Biochemist: What surface of the target does the binder cover?

Structural biologist: Mostly β-strands, with a few adjoining loops, on the putative phycocyanobilin lyase CpcS 2 from Nostoc sp. Every structure and binding outcome here is computed, not measured.

Biochemist: The target sequence is: MKSLSKLVRTVDESQIIEFFQESVGEWCSQRRYYTLPDGETKEMMSMITIRFLEQGCDELQKLAQIHKLAESVFLICGAEVTWCSTDVLKNRSESEGSTLFGALGNILYRDRGFATSKPVTAQYNFPNPKTLCLRTEYNGSVFEEELKLIGSKYRTRQTIISRAGEQLMIGQYIEKRIVQ

The starting 69-residue minibinder is: MKKVKGKFFLLVDKNGEEIEIMNIINGLTHKFSRFGKKDKDIKLSSSNISKEKVKELILSLGYDEVIIL

Predicted structure:
């Protein structure tokens, strides 16, 4: 048996491993959605927990099955994001949920999308080690996201949703790490 | 028209402590409250205002330092 040769990870794969590892913890997230061009806003507050997923874990195997990947394909790492959200304008609790992310090559596999409960994929890249960019397409819509780690305390996230080349909505998120 | 872009600014106090991140959407006027603090209104009526002008405006509200993110 040939010993496991050292697997050569791409730069993108090394970067998303580190990005997910650095994202681990609990976050207080405040977000606003702006419907374009009117600028109407919706505001949400969420408590978010992010957990790192190791290659070979049950969650990543499940995610690969959902995407009907061959049994010989192993997602290299991932993240589980769990949230509990409150509509800030109405000052009431309303929802909770979780989602799984798994990476392989330059593709990020997800168990659901922003506006769908069906599995989706995103292309991802790192313009620098602290900035993750995602592009997802489904049902005629394009979702362009930027997630940025700022020191150890903050994350920013911006989601631009377009359809037929027109921007329809922009979401902006400011997330502060909760120190225990 | 052109893609709308959001910008984030890290606000720092006189002691060098990071206070909050403020967000602006170029081409829209909005404000963003600091966590657990009174809102401060920043209104941008022009879609073409530069990041430097936004920084000047934020500083005029009494912040000691603004870092463009």
């Amino acid at each position: 048996m040939k010993s496991l040769s050292k697997l050569v990870r791409t730069v993108d794969e090394s970067q998303i491993i580190e990005f997910f590892q650095e994202s681990v913890g609990e976050w207080c997230s405040q977000r606003r959605y702006y419907t374009l061009p009117d600028g109407e806003t919706k505001e949400m507050m969420s408590m978010i927990t992010i957990r790192f997923l190791e290659q070979g874990c049950d969650e990543l195997q499940k995610l690969a099955q959902i995407h009907k990947l061959a049994e010989s394909v192993f997602l290299i790492c991932g993240a589980e994001v769990t949230w509990c959200s409150t509509d800030v304008l109405k000052n009431r609790s309303e929802s909770e949920g979780s989602t799984l992310f798994g990476a392989l090559g330059n593709i990020l596999y997800r168990d659901r999308g922003f506006a769908t409960s069906k599995p989706v994929t995103a292309q991802y890249n790192f313009p620098n080690p602290k900035t993750l960019c995602l592009r997802t397409e489904y049902n005629g819509s394009v979702f362009e996201e930027e997630l940025k780690l700022i020191g150890s305390k903050y994350r920013t996230r911006q989601t631009i949703i377009s359809r037929a080349g027109e921007q329809l909505m922009i979401g902006q998120y400011i997330e502060k790490r909760i120190v225990q | 028209m052109k893609k709308v872009k959001g910008k984030f600014f890290l606000l720092v106090d006189k002691n060098g402590e990071e206070i909050e991140i403020m967000n602006i959407i170029n081409g829209l006027t909005h404000k963003f409250s600091r966590f657990g603090k009174k809102d401060k209104d920043i209104k941008l009526s022009s879609s073409n205002i530069s990041k430097e002008k936004v920084k000047e405006l934020i500083l005029s509200l009494g912040y000691d330092e603004v870092i463009i993110l």

Should I worry that the binder swaps Val4Ser, Glu18Asp and Ile19Val might wreck binding?

Structural biologist: Yes, binding is predicted to worsen. They trim side chains in the loops and second strand, but neither design docks convincingly, so contacts cannot say why.

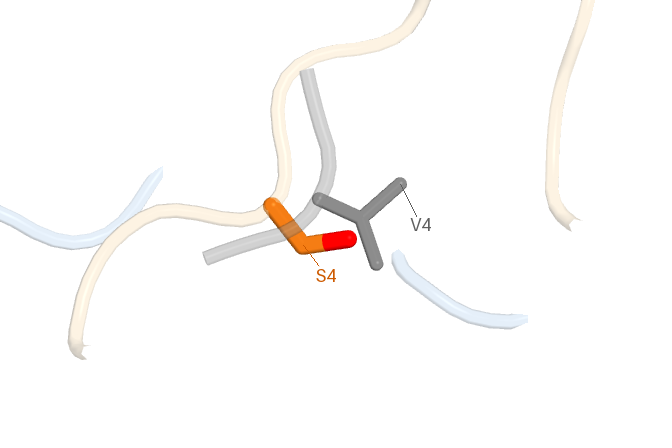
Val4Ser, with the old binder laid onto the new pose, the old side chain gray and the new orange; target residues, blue in close-ups, are too distant to appear. Here and below, any dashes link polar atoms that lie close in one sampled model; only those that persist from model to model count as bonds in the text.

Biochemist: Is Phe8Asn, Ile19Trp and Asn23Arg an upgrade or a downgrade?

Structural biologist: A predicted downgrade. The first strand loses an aromatic ring and the second gains bulk, but without a reliable pose the cause stays open.

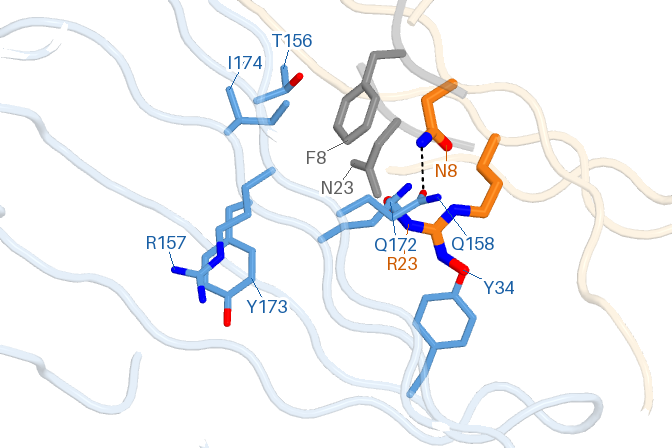
Phe8Asn and Asn23Arg, with target residues including Tyr34, Thr156 and Gln172.

Biochemist: Is weaker binding predicted for Asn23Ser with Ser45Glu?

Structural biologist: No, better binding is expected, and this becomes the parent sequence for further swaps. A credible pose emerges, with Ser23 on the second strand hydrogen-bonding to target Gln172. Loop residue Glu45 makes no lasting contact, so serine seems the likelier contributor, though neither swap is isolated.

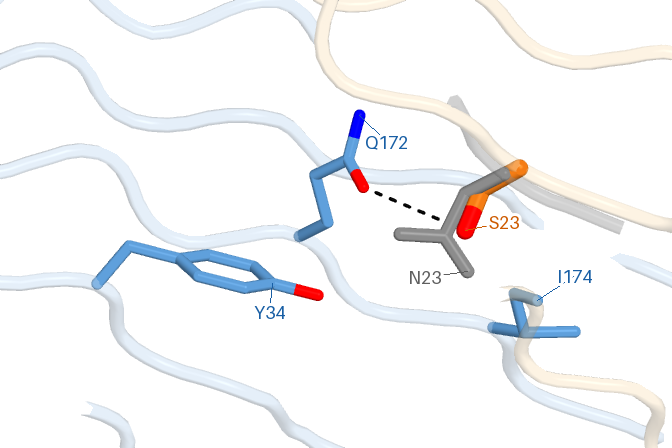
Asn23Ser, with target Tyr34, Gln172 and Ile174.

Biochemist: Is Met1Lys with Phe8Tyr cause for concern?

Structural biologist: Probably; weaker binding is predicted, though with some doubt. Position 1 stays free. Phe8 rests against target Thr156, Arg157, Gln158, Gln172 and Ile174. Tyrosine hydrogen-bonds to the backbone of target Arg157 and Tyr173 but loses Gln158, while binder Ile21 leaves target Thr156. Accommodating the hydroxyl may disturb nearby packing.

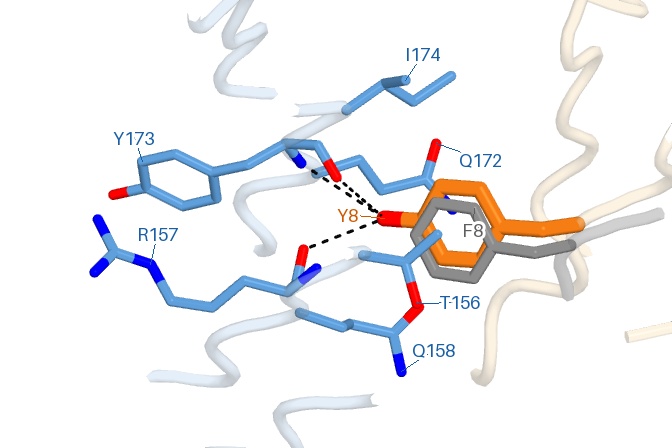
Phe8Tyr, with target residues including Thr156, Arg157 and Tyr173.

Biochemist: Do Lys40Ile, Lys43Pro and Asp64Glu move us up or down?

Structural biologist: Up, by prediction, and all three join the parent sequence. These loop positions have no stable target contact before or after. However, binder Thr29 now meets target Tyr34, and the backbones of binder Arg34 and Gly36 hydrogen-bond to target Gln30, suggesting an indirect effect on loop shape.

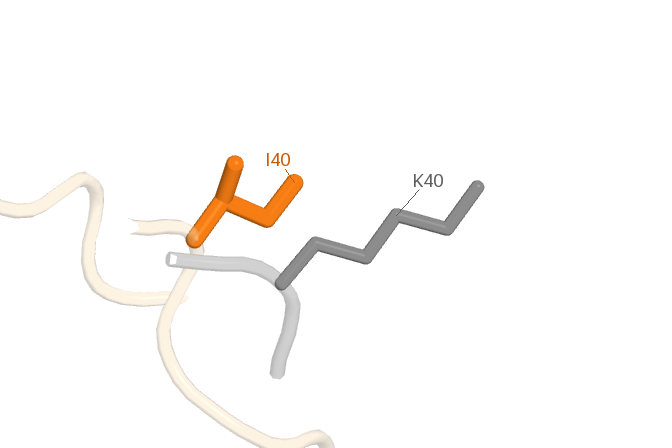
Lys40Ile, with no target residue near enough to draw.

Biochemist: Is Lys7Gln with Lys51Ala expected to bind less well?

Structural biologist: No, it is modelled to bind better, and both swaps are kept. Strand position 7 still only grazes target Gln158 and Gln172, and helix position 51 stays out of contact. The contacts don't explain this gain.

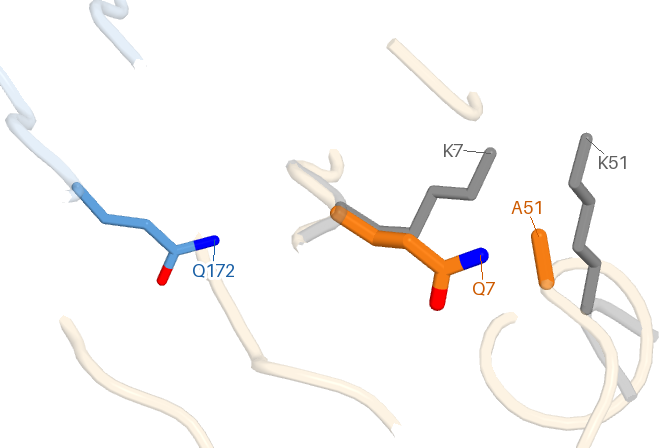
Lys7Gln and Lys51Ala, with target Gln172.

Biochemist: Could Gln7His, Phe8Tyr and Ile21Leu spoil binding?

Structural biologist: Yes, predicted binding falls sharply. Binder Ile21 nestles among target Ile150, Tyr154, Thr156 and Ile174; leucine keeps only Tyr154 and Ile174. Tyr8 again trades packing for hydrogen bonds, His7 stays peripheral, and the binder shifts. This largely hydrophobic patch may prefer isoleucine's branching, though the swaps are confounded.

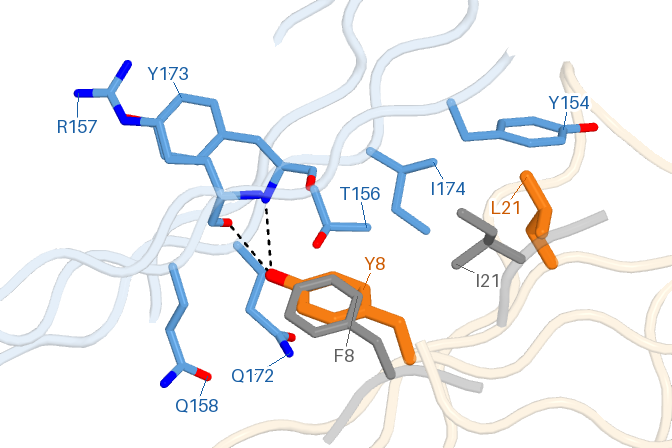
Phe8Tyr and Ile21Leu, with target residues including Tyr154, Arg157 and Ile174.

Biochemist: Is Met1His with Gln7His an upgrade or a downgrade?

Structural biologist: Neither; it is a predicted sideways move, so the parent sequence stays. Position 1 loses a faint touch on target Gly165, and His7 skims the surface as glutamine does. A new salt bridge from binder Glu17 to target Lys153 brings no evident benefit.

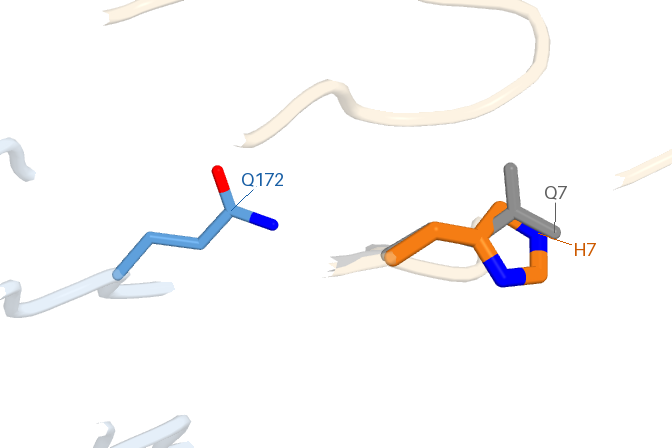
Gln7His, with target Gln172.

Biochemist: Is weaker binding expected with Lys2His and Ser23Leu?

Structural biologist: Yes, much weaker binding is predicted. Position 2 brushes target Gln167 either way. Leu23 lacks serine's hydroxyl and makes a backbone hydrogen bond with target Gln172. The binder moves, separating its Leu10 from target Ile150 and its Ile21 from target Tyr154. Position 23 may need something small.

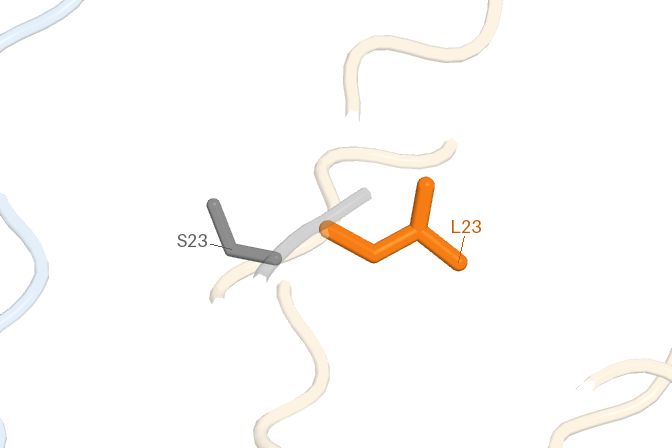
Ser23Leu, with the old binder laid onto the new pose and no target residue close enough to draw.

Biochemist: Should I be uneasy about Phe8Tyr, Glu20Pro and Lys31Arg?

Structural biologist: Yes, computed binding is far worse. Some changes look attractive: Lys31 sits near the similarly charged target Arg32, whereas Arg31 engages target Tyr34 and Gly39. Glu20 only grazes target Tyr154, whereas Pro20 leans on Ile174. But the pose changes, Tyr8 lacks the target Gln158 contact, and binder Ile21 loses target Tyr154 and Thr156. Proline, having no backbone NH, may also disrupt the strand.

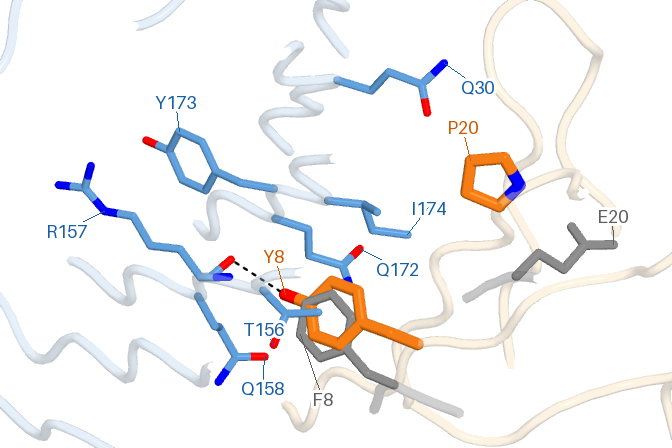
Phe8Tyr and Glu20Pro, with target residues including Gln30, Arg157 and Ile174.

Biochemist: Is Phe8His with Leu69His a step forward or back?

Structural biologist: A long step back in the prediction. Phe8's packing and terminal Leu69's contact with target Ile150 give way to a binder with no dependable placement. Histidine may be too polar at either site or both.

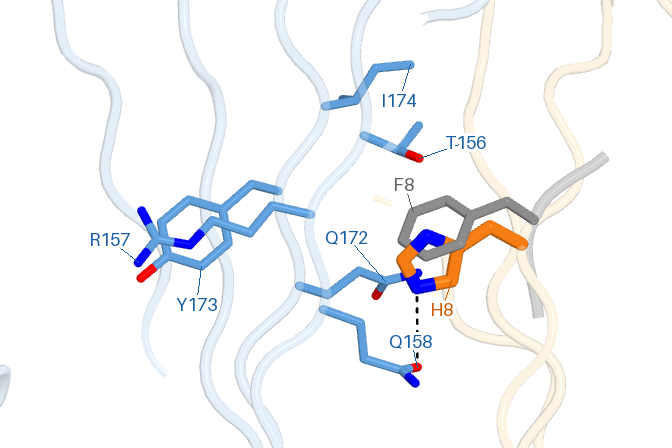
Phe8His, with target residues including Thr156, Gln172 and Ile174.

Biochemist: Would Leu10Val, Ile21Phe and Leu69Trp be expected to bind less well than the parent sequence?

Structural biologist: Yes, far weaker binding is predicted. The shorter Val10 hardly reaches target Ile150, Phe21 keeps isoleucine's partners, and Trp69 spreads from target Ile150 onto Lys148, Leu149 and Thr156. Yet binder Ile24 loses its backbone hydrogen bond to target Gln172, and binder Leu28 leaves target Tyr34. Bulk here may compromise the fit elsewhere.

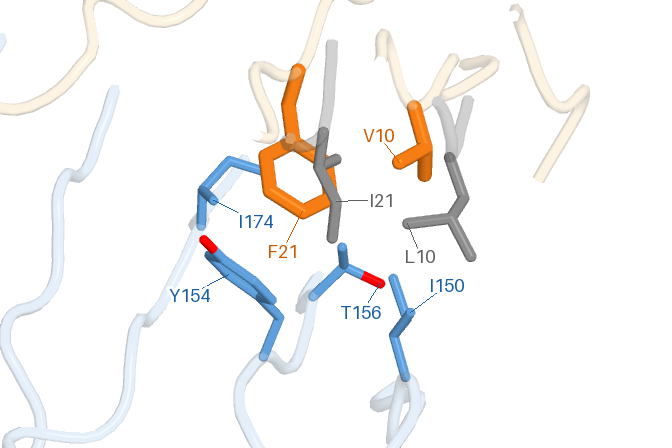
Ile21Phe and Leu10Val, with target Ile150, Tyr154, Thr156 and Ile174.

Biochemist: Might Glu18Val with Phe35Trp damage binding?

Structural biologist: Yes, the predicted damage is severe, and no trustworthy pose remains. Glu18 is peripheral in the parent sequence, but loop residue Phe35 fits against target Cys28, Gln30, Met45, Ile174 and Lys176. Tryptophan may be too large there, although Val18 could contribute.

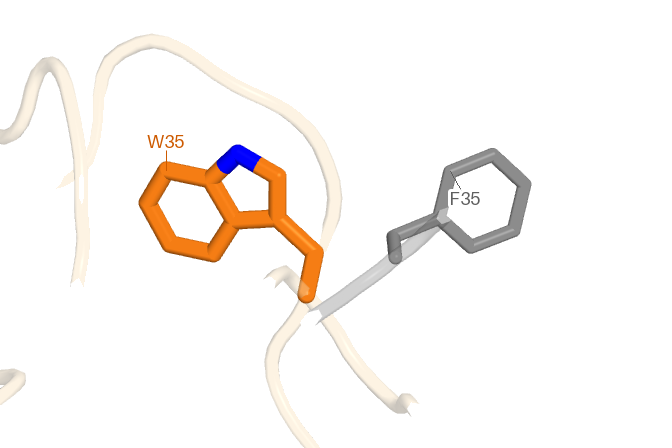
Phe35Trp, with the old binder laid onto the new pose and no target residue within drawing range.

Biochemist: Are Asn26Gln, His30Asn and Ser46Asp a gain or a loss?

Structural biologist: Neither; modelled binding is about the same, and they aren't kept. None of these strand or loop positions holds the target before or after, which may explain their tolerance.

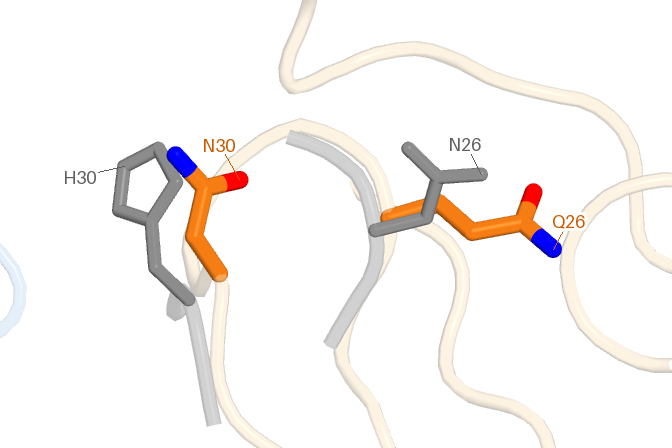
Asn26Gln and His30Asn, with no target residue near enough to show.

Biochemist: Is Thr29Ile with Phe35Leu predicted to weaken binding?

Structural biologist: Yes, a large loss is expected. Ile29 lacks threonine's contact with target Tyr34, and Leu35 abandons phenylalanine's site for target Val88 as the binder repositions. Leucine may fill that site poorly compared with a flat ring, but either swap could be responsible.

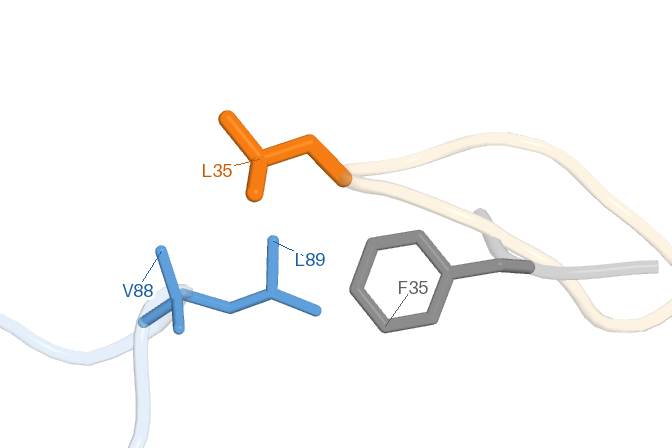
Phe35Leu, with the old binder laid onto the new pose, and target Val88 and Leu89.

Biochemist: Should Phe8Tyr with Ile21Ala worry me?

Structural biologist: Yes, binding is predicted to worsen greatly. Alanine's methyl only brushes target Ile174, probably leaving isoleucine's patch underfilled. Tyr8 bonds to the backbone of target Arg157, but the binder slides, and its Ser23 and Ile24 lose their hydrogen bonds to target Gln172.

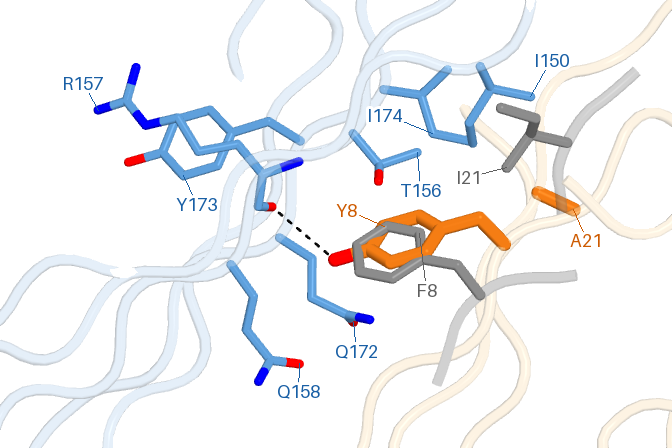
Phe8Tyr and Ile21Ala, with target residues including Ile150, Arg157 and Ile174.

Biochemist: And Phe8Tyr, Glu20Gln and Ile21Ala: upgrade or downgrade?

Structural biologist: A predicted downgrade from the parent sequence. Tyr8 and Ala21 behave as before, and the pose again moves. Gln20, however, settles against target Gln30 and Ile174, whereas Glu20 in the parent sequence skims target Tyr154. As the only difference from the previous variant, it appears to soften the loss.

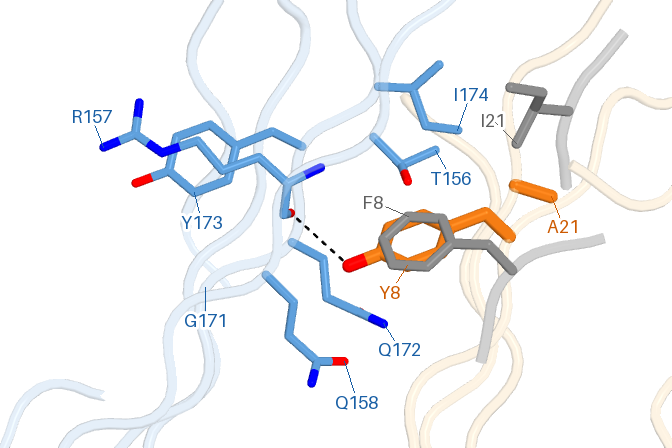
Phe8Tyr and Ile21Ala, with target residues including Arg157, Gly171 and Gln172.

Biochemist: Which design comes out best overall?

Structural biologist: The one carrying Lys7Gln, Asn23Ser, Lys40Ile, Lys43Pro, Ser45Glu, Lys51Ala and Asp64Glu. Its predicted binding is far better than the start's, with moderate confidence in the interface.

Its sequence is: MKKVKGQFFLLVDKNGEEIEIMSIINGLTHKFSRFGKKDIDIPLESSNISAEKVKELILSLGYEEVIIL

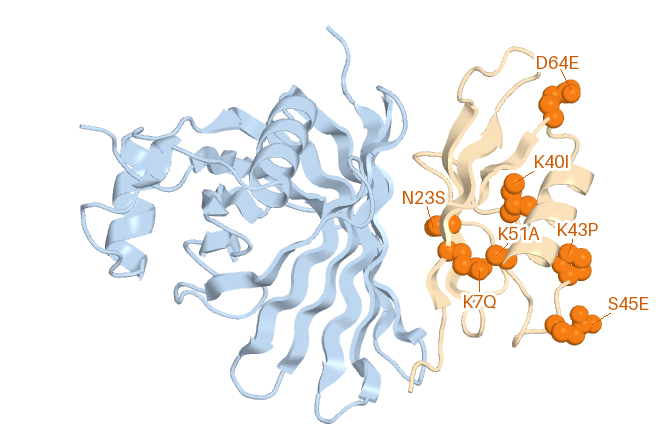
The whole final complex, target pale blue and binder pale orange, with side chains that differ from the start as orange spheres.

Biochemist: So what does this target want from a binder?

Structural biologist: The predictions favor closely fitted hydrophobic side chains: binder Phe8 and Ile21 over target Thr156 and Ile174, binder Leu10 and Leu69 on target Ile150, and binder Phe35 beside target Cys28 and Met45. Binder Ile25, Leu28 and Thr29 gather around target Tyr34. Among polar contacts, they favor a small Ser23 bonding to target Gln172, backbone bonds to target Gln30, Tyr154 and Gln172, and binder Ser33 and Asp39 pairing with target Arg32.

They disfavor variants with polar groups at binder position 8, bulk at 23, or altered size or shape at 21 and 35, although those swaps always come with others. Above all, they argue against adding contacts at the expense of this central packing.